# Nanobody contacts on a Bacteroidales polyketide cyclase

The nanobody covered a largely nonpolar surface of a Bacteroidales polyketide cyclase, where proline-containing loops met a strand and a short stretch of helix. All structures and binding effects described here were computational predictions, with no input from experiment.

Target sequence: MTSFESKTVRIAHSSERVFELLSDLSNLERFKGALNAPGNEKLKITGYNKDSLSIEVSPIGSITFRIIDREPNKTIKFEAENSPLPLNLWIQLVSTGENETASRITVKAELNPFIKPMVSKPLQEGVDKMADMLVILPYE

Starting nanobody (VHH) sequence: QVQLVETGGGLVQPGGSLRLSCTASGFTFSTYFMTWYRQAPGKQRELVAVILRNSESANYTDSVRGRFTISRDNTKNMVYLQMNSLKPEDTAVYYCNVYNSDSWGQGTQVTVSS

Predicted starting complex, target first:
Amino acid sequence: MTSFESKTVRIAHSSERVFELLSDLSNLERFKGALNAPGNEKLKITGYNKDSLSIEVSPIGSITFRIIDREPNKTIKFEAENSPLPLNLWIQLVSTGENETASRITVKAELNPFIKPMVSKPLQEGVDKMADMLVILPYE
Amino acid sequence: QVQLVETGGGLVQPGGSLRLSCTASGFTFSTYFMTWYRQAPGKQRELVAVILRNSESANYTDSVRGRFTISRDNTKNMVYLQMNSLKPEDTAVYYCNVYNSDSWGQGTQVTVSS
């Protein structure tokens, strides 16, 4: 099991507000233009609903992440569906002040030595880009 | 149900070439990574090559690098292994498979004999 952790990002909102928005991914509808902005050519959001997020990650392919666990104000856990790779993804939240949250995204994947060199960089870049997206979402 | 049928094996002289084919069905072929394995008599099955969703993203075990080329045709649900400069140590039954899958076909015999 290989782990990919994003940079830690700071969000100028409480962990409760961040969790509330991220627990229902249909909320991304308000920001779909920003989610596919220039600079995200290797990671493209292709769909979402309350419980799932679909992305295209070159050269890996299409991945649908479904929420499988919600730990209030702390963690949202995802499992990949119909993915060429077995993947889990966590969005982790830590309150760092009354209106400040630190967040990190972790992906764990089952990679053999032959596939790992071809997918590690895209996966690492993907989690970092997803973490950057967390900062710009409308938590108000 | 995943189904995999390997063809194209045979008897060749050292230095010769063969092209193996794999027909896949029972799943959405174009969305998965594909592999070739081989198993020589008395040995464990070993990974030979892997290909991502297109033919430009592939990797190989060191003993075949530069001699073997894995490719795929997503419109025909086919995976290929072009084997050049064959050596006696390439003698094995060759299998294709879906990455991280435990479904196996019958394989195809490749025999390289001087």
């Amino acid at each position: 099991m290989t782990s990919f952790e994003s940079k830690t990002v700071r969000i100028a909102h409480s962990s409760e507000r961040v969790f509330e928005l991220l627990s229902d991914l249909s909320n991304l509808e308000r920001f779909k233009g920003a989610l596919n902005a220039p600079g995200n050519e290797k990671l493209k959001i292709t769909g979402y609903n309350k419980d799932s997020l679909s992305i295209e990650v070159s050269p890996i392919g299409s991945i649908t992440f479904r929420i499988i666990d919600r730990e209030p104000n702390k963690t949202i856990k995802f499992e990949a569906e119909n993915s060429p790779l077995p993947l889990n993804l966590w969005i982790q939240l830590v309150s760092t002040g009354e209106n400040e949250t630190a967040s990190r995204i972790t992906v764990k994947a089952e990679l053999n030595p032959f596939i790992k060199p071809m997918v590690s960089k895209p996966l690492q870049e993907g989690v970092d880009k997803m973490a950057d997206m967390l900062v710009i979402l409308p938590y108000e | 149900q995943v189904q995999l049928v390997e063809t194209g094996g045979g008897l060749v002289q050292p230095g010769g070439s063969l092209r193996l084919s794999c027909t896949a069905s029972g799943f959405t072929f174009s969305t998965y990574f594909m592999t070739w394995y081989r198993q020589a008599p008395g040995k464990q099955r070993e990974l030979v090559a892997v290909i991502l969703r297109n033919s430009e993203s592939a990797n190989y075990t060191d003993s075949v690098r530069g001699r073997f080329t894995i490719s795929r045709d997503n419109t025909k649900n086919m995976v290929y292994l072009q084997m050049n400069s064959l050596k006696p140590e390439d003698t094995a039954v060759y299998y294709c498979n879906v990455y991280n899958s435990d479904s196996w076909g019958q394989g195809t015999q490749v025999t390289v004999s001087s």

Residues were numbered sequentially along each chain, without an antibody scheme, and belong to the binder unless assigned to the target.

In the starting model, Y32 of CDR1 rested on target P84, while F33 lay among target I60, P84, L85 and I115. In CDR2, L52 contacted target P59, I115 and M118, and R53 lay against target G61 and formed a salt bridge with target E56. L47, V50 and T61 gathered around target F114, whose backbone was hydrogen-bonded to N59. In CDR3, Y99 packed against target L85, N112 and I115 and hydrogen-bonded to the backbone of target E110 and N112.

Each mutant was made from the best design so far, termed the parent sequence, and compared with it.

## CDR2 and the CDR3 tyrosine

In terms of predicted binding, L52F, R53N and Y99Q made the binder far inferior to the parent sequence. The mutant could not be placed reliably on the target, so its contacts were unknown. Asparagine lacked the charge for the salt bridge, glutamine lacked the ring that had lain against target L85 and I115, and phenylalanine added bulk beside target M118. Any of these could have contributed.

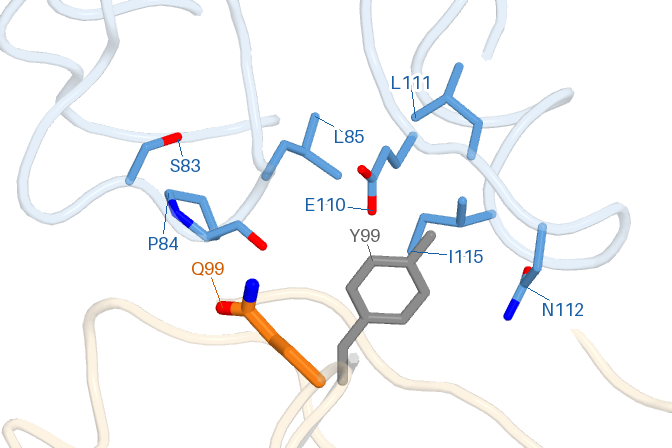
Y99Q laid onto the parent pose near target L85, E110, N112 and I115, with the old side chain in gray, the new one in orange and target residues in blue. In every panel, a dashed line is a polar contact in that particular model; some don't hold up in repeat predictions, and the text doesn't count them.

The combination of V50N, L52G and Y99F seemed to hurt predicted binding severely. No dependable complex emerged. The changes put a polar amide beside target F114, deleted the leucine side chain and removed the tyrosine hydroxyl, so both packing and hydrogen bonding may have suffered.

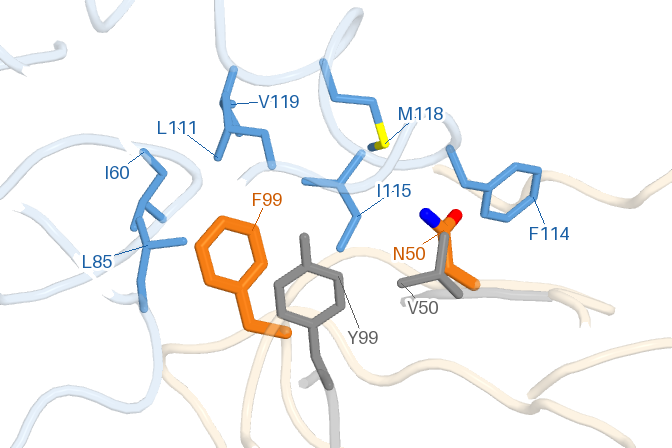
Y99F and V50N with target L85, F114, I115 and M118.

## CDR1 and CDR2 over the target loops

When Y32D and R53M were modeled, the complex was strongly destabilized. D32 only grazed target P84, where the tyrosine had packed. M53 gave up the salt bridge and lay against target I60, G61 and P84. Among other shifts, L52 lost target I115 and Y99 lost target L85. A small, charged aspartate was plausibly a poor partner for a proline ring, although its effect was not isolated.

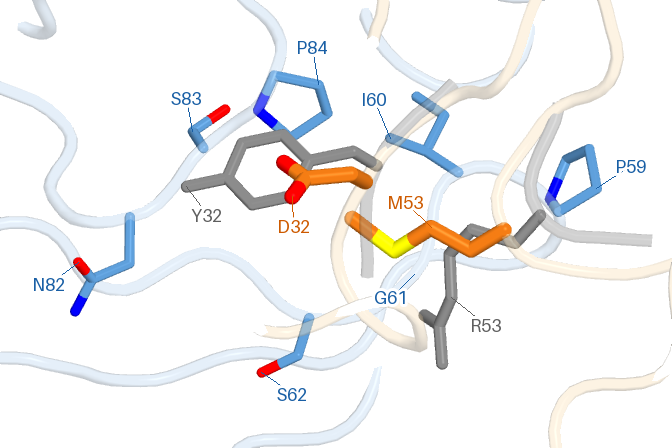
R53M and Y32D with target I60, G61 and P84.

Against the target, the mutant carrying Y32N and V50W was predicted to perform far worse than the parent sequence. Its binding position was uncertain, leaving only the old contacts to reason from. Asparagine removed the ring that had met target P84, and tryptophan may have been too large for the space beside target F114.

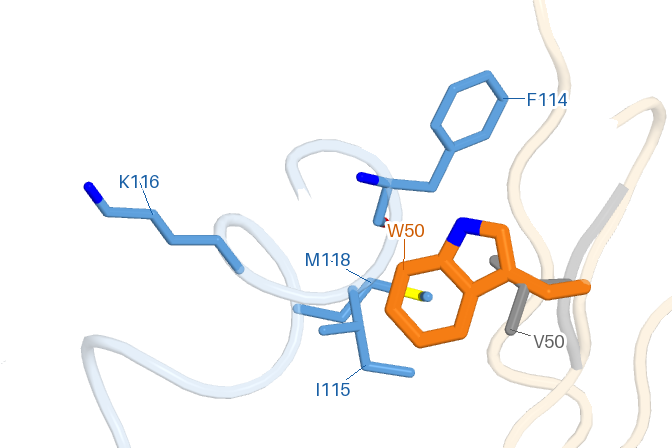
V50W laid onto the parent pose near target F114, I115 and M118.

The Y32N and L52I changes seemed to hurt modeled binding. N32 scarcely reached target P84, and I52 kept target M118 but lost P59 and I115. A new contact between V50 and target I115 apparently did not compensate. Isoleucine branches closer to the backbone than leucine, which may have explained its shorter reach here.

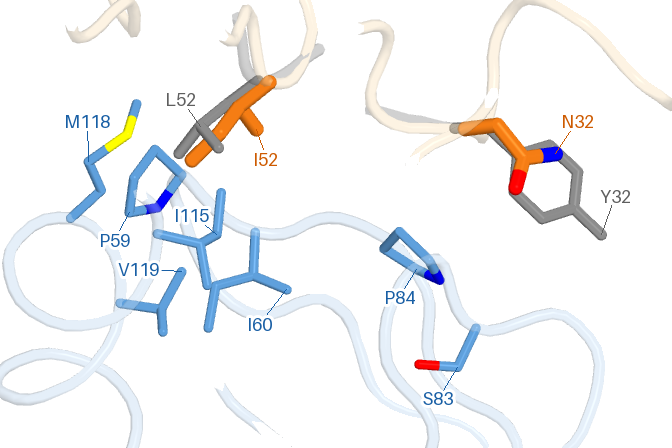
L52I and Y32N with target P59, P84, I115 and M118.

With the parent sequence as the baseline, F33Y and S57A left predicted affinity about the same. Y33 retained the packing of phenylalanine and added a hydrogen bond to the backbone of target I60, while A57, like serine, only brushed target P59 and M118. Y99 lost its packing against target L85 and its bond to the target E110 backbone, possibly offsetting the gain. Neither change was kept.

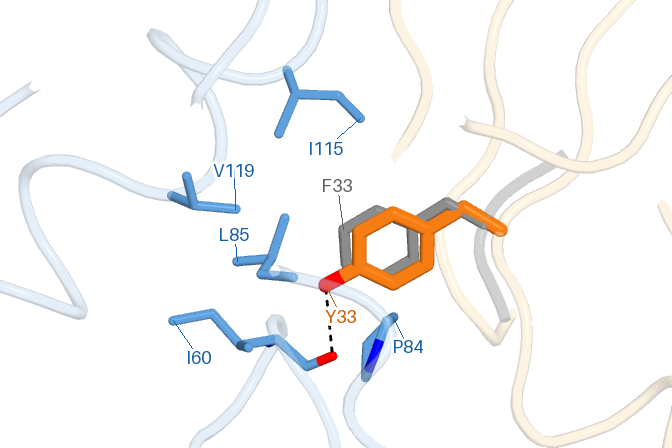
F33Y with target I60, P84, L85, I115 and V119.

For binding the target, V50I and L52I were predicted to make the binder inferior to the parent sequence. I50 contacted target I115 in place of F114, and I52 again held only target M118. The result suggested that side-chain shape mattered on this patch even when hydrophobic character was preserved.

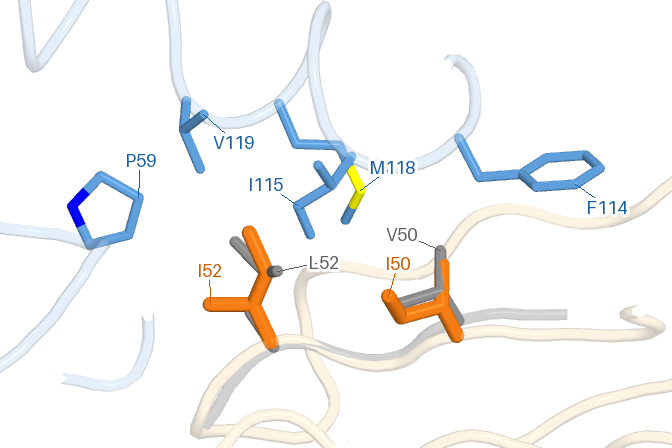
L52I and V50I with target P59, F114, I115 and M118.

## The aromatic positions and the interface rim

Together, F33Y and Y99H appeared to hurt predicted binding badly. The model gave no trustworthy placement. Because F33Y had been tolerated alongside S57A, histidine was the likelier cause. Its smaller, more polar ring may have failed to reproduce the packing and backbone hydrogen bonding of Y99.

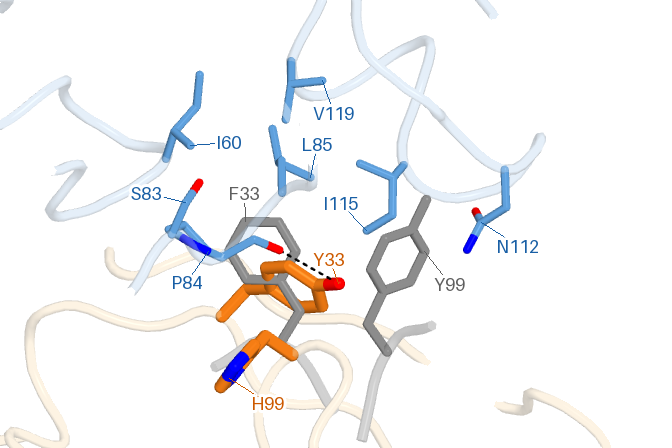
F33Y and Y99H with target I60, P84, L85, N112 and I115.

Modeling T31F with F33T greatly destabilized the complex. The new contacts could not be assigned with confidence. T31 had been marginal to target P84, whereas F33 had filled the nonpolar site lined by target I60, P84, L85 and I115. Threonine probably left that site underfilled, and a ring at position 31 apparently could not substitute.

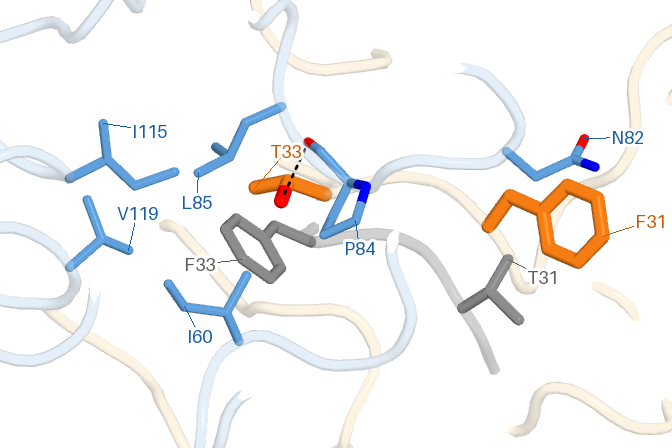
F33T and T31F with target I60, N82, P84, L85 and I115.

The mutant combining Y32F, V50K and N100I performed far worse than the parent sequence in the prediction. It adopted no well-defined pose. Phenylalanine preserved a ring for target P84, and N100 had only skimmed target P86 and E110. Suspicion therefore fell mainly on the charged lysine introduced beside target F114, although the effects could not be separated.

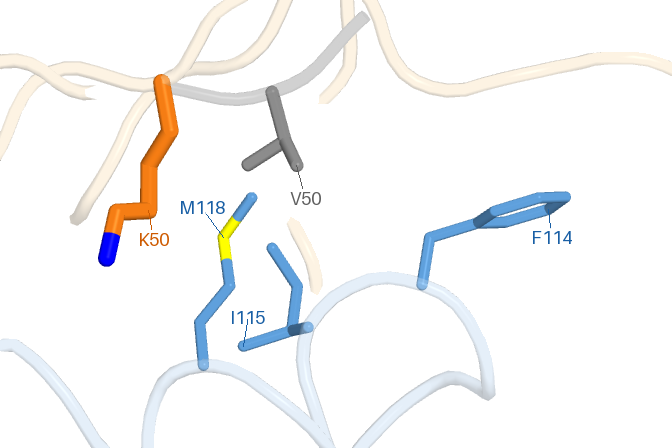
V50K with target F114, I115 and M118.

The R53V and N100R changes seemed to help predicted binding. V53 gave up the salt bridge and packed against target I60 and G61, while R100 settled onto target P86, which asparagine had hardly reached. V50 gained target I115 and S57 gained target P59, although L52 and Y99 shed some contacts. The salt bridge was evidently dispensable, and the long aliphatic stem of arginine may have suited the proline. This mutant became the parent sequence.

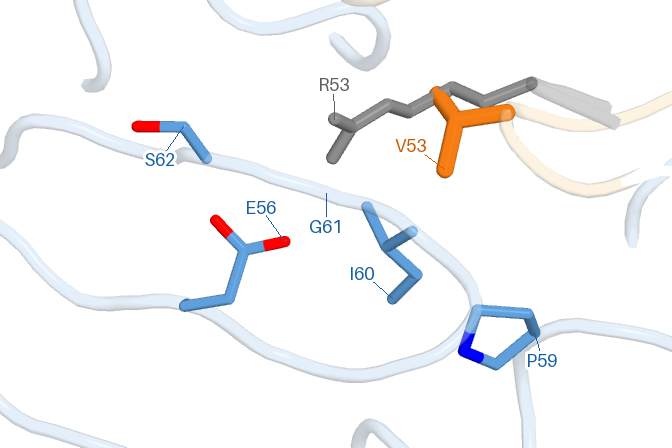
R53V with target E56, P59, I60 and G61.

## From the target helix to the strand

Relative to the new parent sequence, V50A and N59W sharply lowered predicted affinity. A50 kept target F114 but lost I115. W59 packed against target F114 and M118 without the hydrogen bond that asparagine had made to the F114 backbone, and T61 also lost hold of that residue. Y99 gained contacts with target N112 and F114, but these and the larger ring apparently could not replace the original fit.

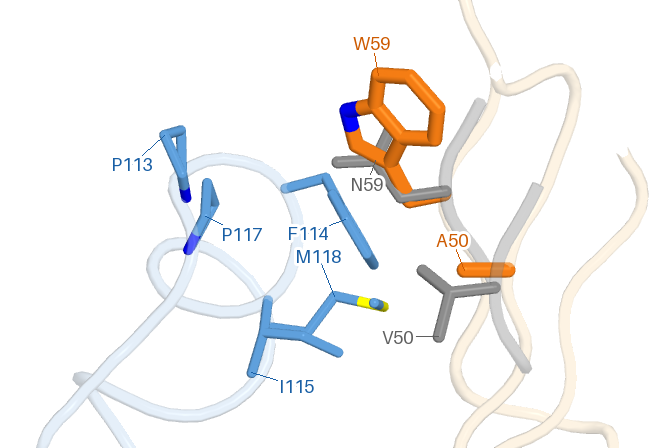
N59W and V50A with target F114, I115 and M118.

In terms of computed binding, Y32W, F33W and S57T made the binder superior to the parent sequence. Y32 had made no persistent contact in that parent, whereas W32 lay against target S83 and P84. W33 kept the contacts of phenylalanine, reached target V119 and hydrogen-bonded to the target I60 backbone. T57 added target M118 to the existing contact with P59.

Elsewhere, V50 gained target M118 and N54 gained target P59, while V53, T61 and Y99 lost some packing. An indole, with its broad face and NH donor, plausibly suited a nonpolar site edged by backbone, but no single change could be credited. All three were carried forward.

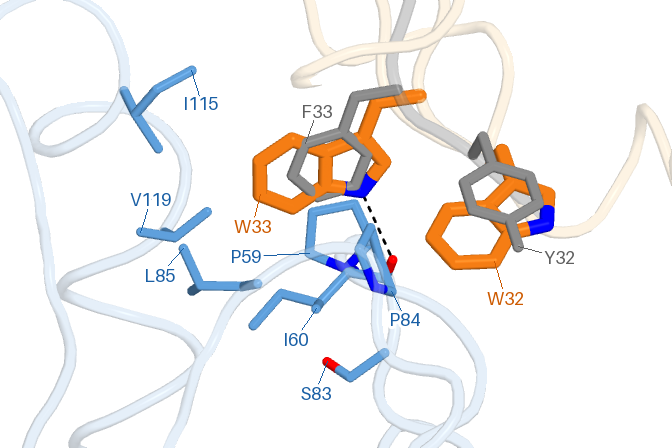
F33W and Y32W with target I60, S83, P84, L85, I115 and V119.

The pairing of T31R and S55G seemed to help predicted binding. Where threonine had only brushed target P84, R31 hydrogen-bonded to target S62 and to the backbone of target N82. Position 55 made no lasting contact as either serine or glycine. The contacts pointed to the reach of arginine, although an effect of glycine on loop shape could not be excluded. Both changes entered the parent sequence.

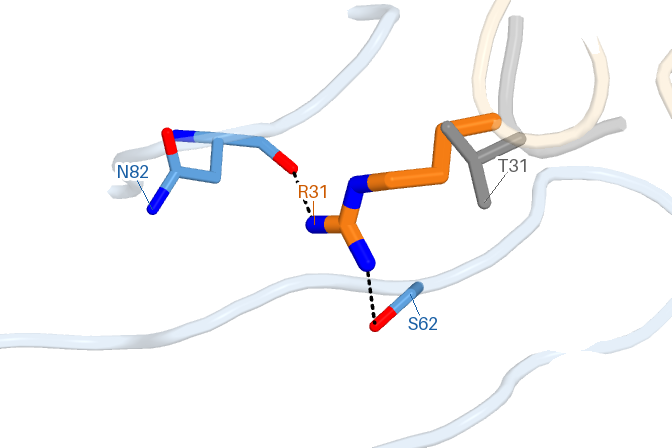
T31R with target S62 and N82.

When L52Y, N54Y and T57S were modeled, the complex was strongly destabilized. Y52 added target I115 to the P59 and M118 contacts of leucine. Y54 spread from target P59 onto E56, S58 and G61 and hydrogen-bonded to E56. However, S57 lost target M118, and R31 lost its bond to target S62. Given the gains, the contacts did not readily explain so large a decline, and the changes were discarded.

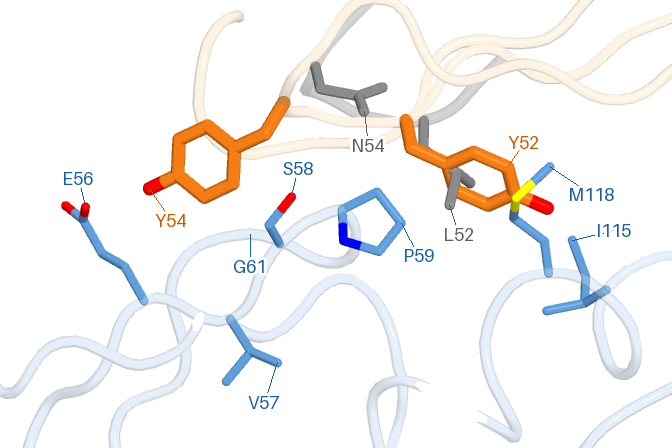
L52Y and N54Y with target E56, S58, P59, G61, I115 and M118.

## The interface as a whole

The best design carried T31R, Y32W, F33W, R53V, S55G, S57T and N100R. Its interface was modeled with confidence, and its predicted binding was far better than that of the starting nanobody.

Final sequence: QVQLVETGGGLVQPGGSLRLSCTASGFTFSRWWMTWYRQAPGKQRELVAVILVNGETANYTDSVRGRFTISRDNTKNMVYLQMNSLKPEDTAVYYCNVYRSDSWGQGTQVTVSS

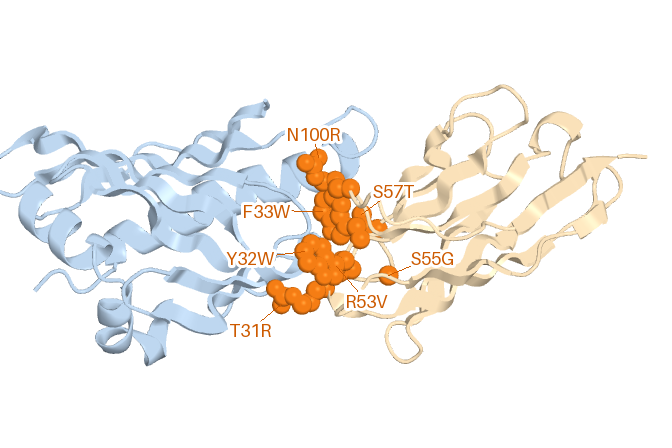
The final complex, with the target in pale blue, the binder in pale orange and the side chains that differ from the start as orange spheres.

Because every mutant combined changes, preferences at single positions remained inferences. The predictions favored large aromatics in CDR1, with W32 over target S83 and P84 and W33 among target I60, P84, L85, I115 and V119. At the rim, they favored long arginines, with R31 bonding to target S62 and N82 and R100 lying on target P86. Compact side chains suited CDR2, including valine at 53 and threonine at 57 against target P59 and M118.

The predictions also favored retaining V50 beside L47 on target F114, L52 against target P59 and M118, N59 bonded to the target F114 backbone, and Y99 at target N112 and I115. Every mutant that altered position 50, 52, 59 or 99 fared worse, even with conservative replacements. The models thus argued against small polar residues at 32 or 33, against replacing N59 or Y99, and against changing the size, branching or polarity of the aliphatic residues at 50 and 52.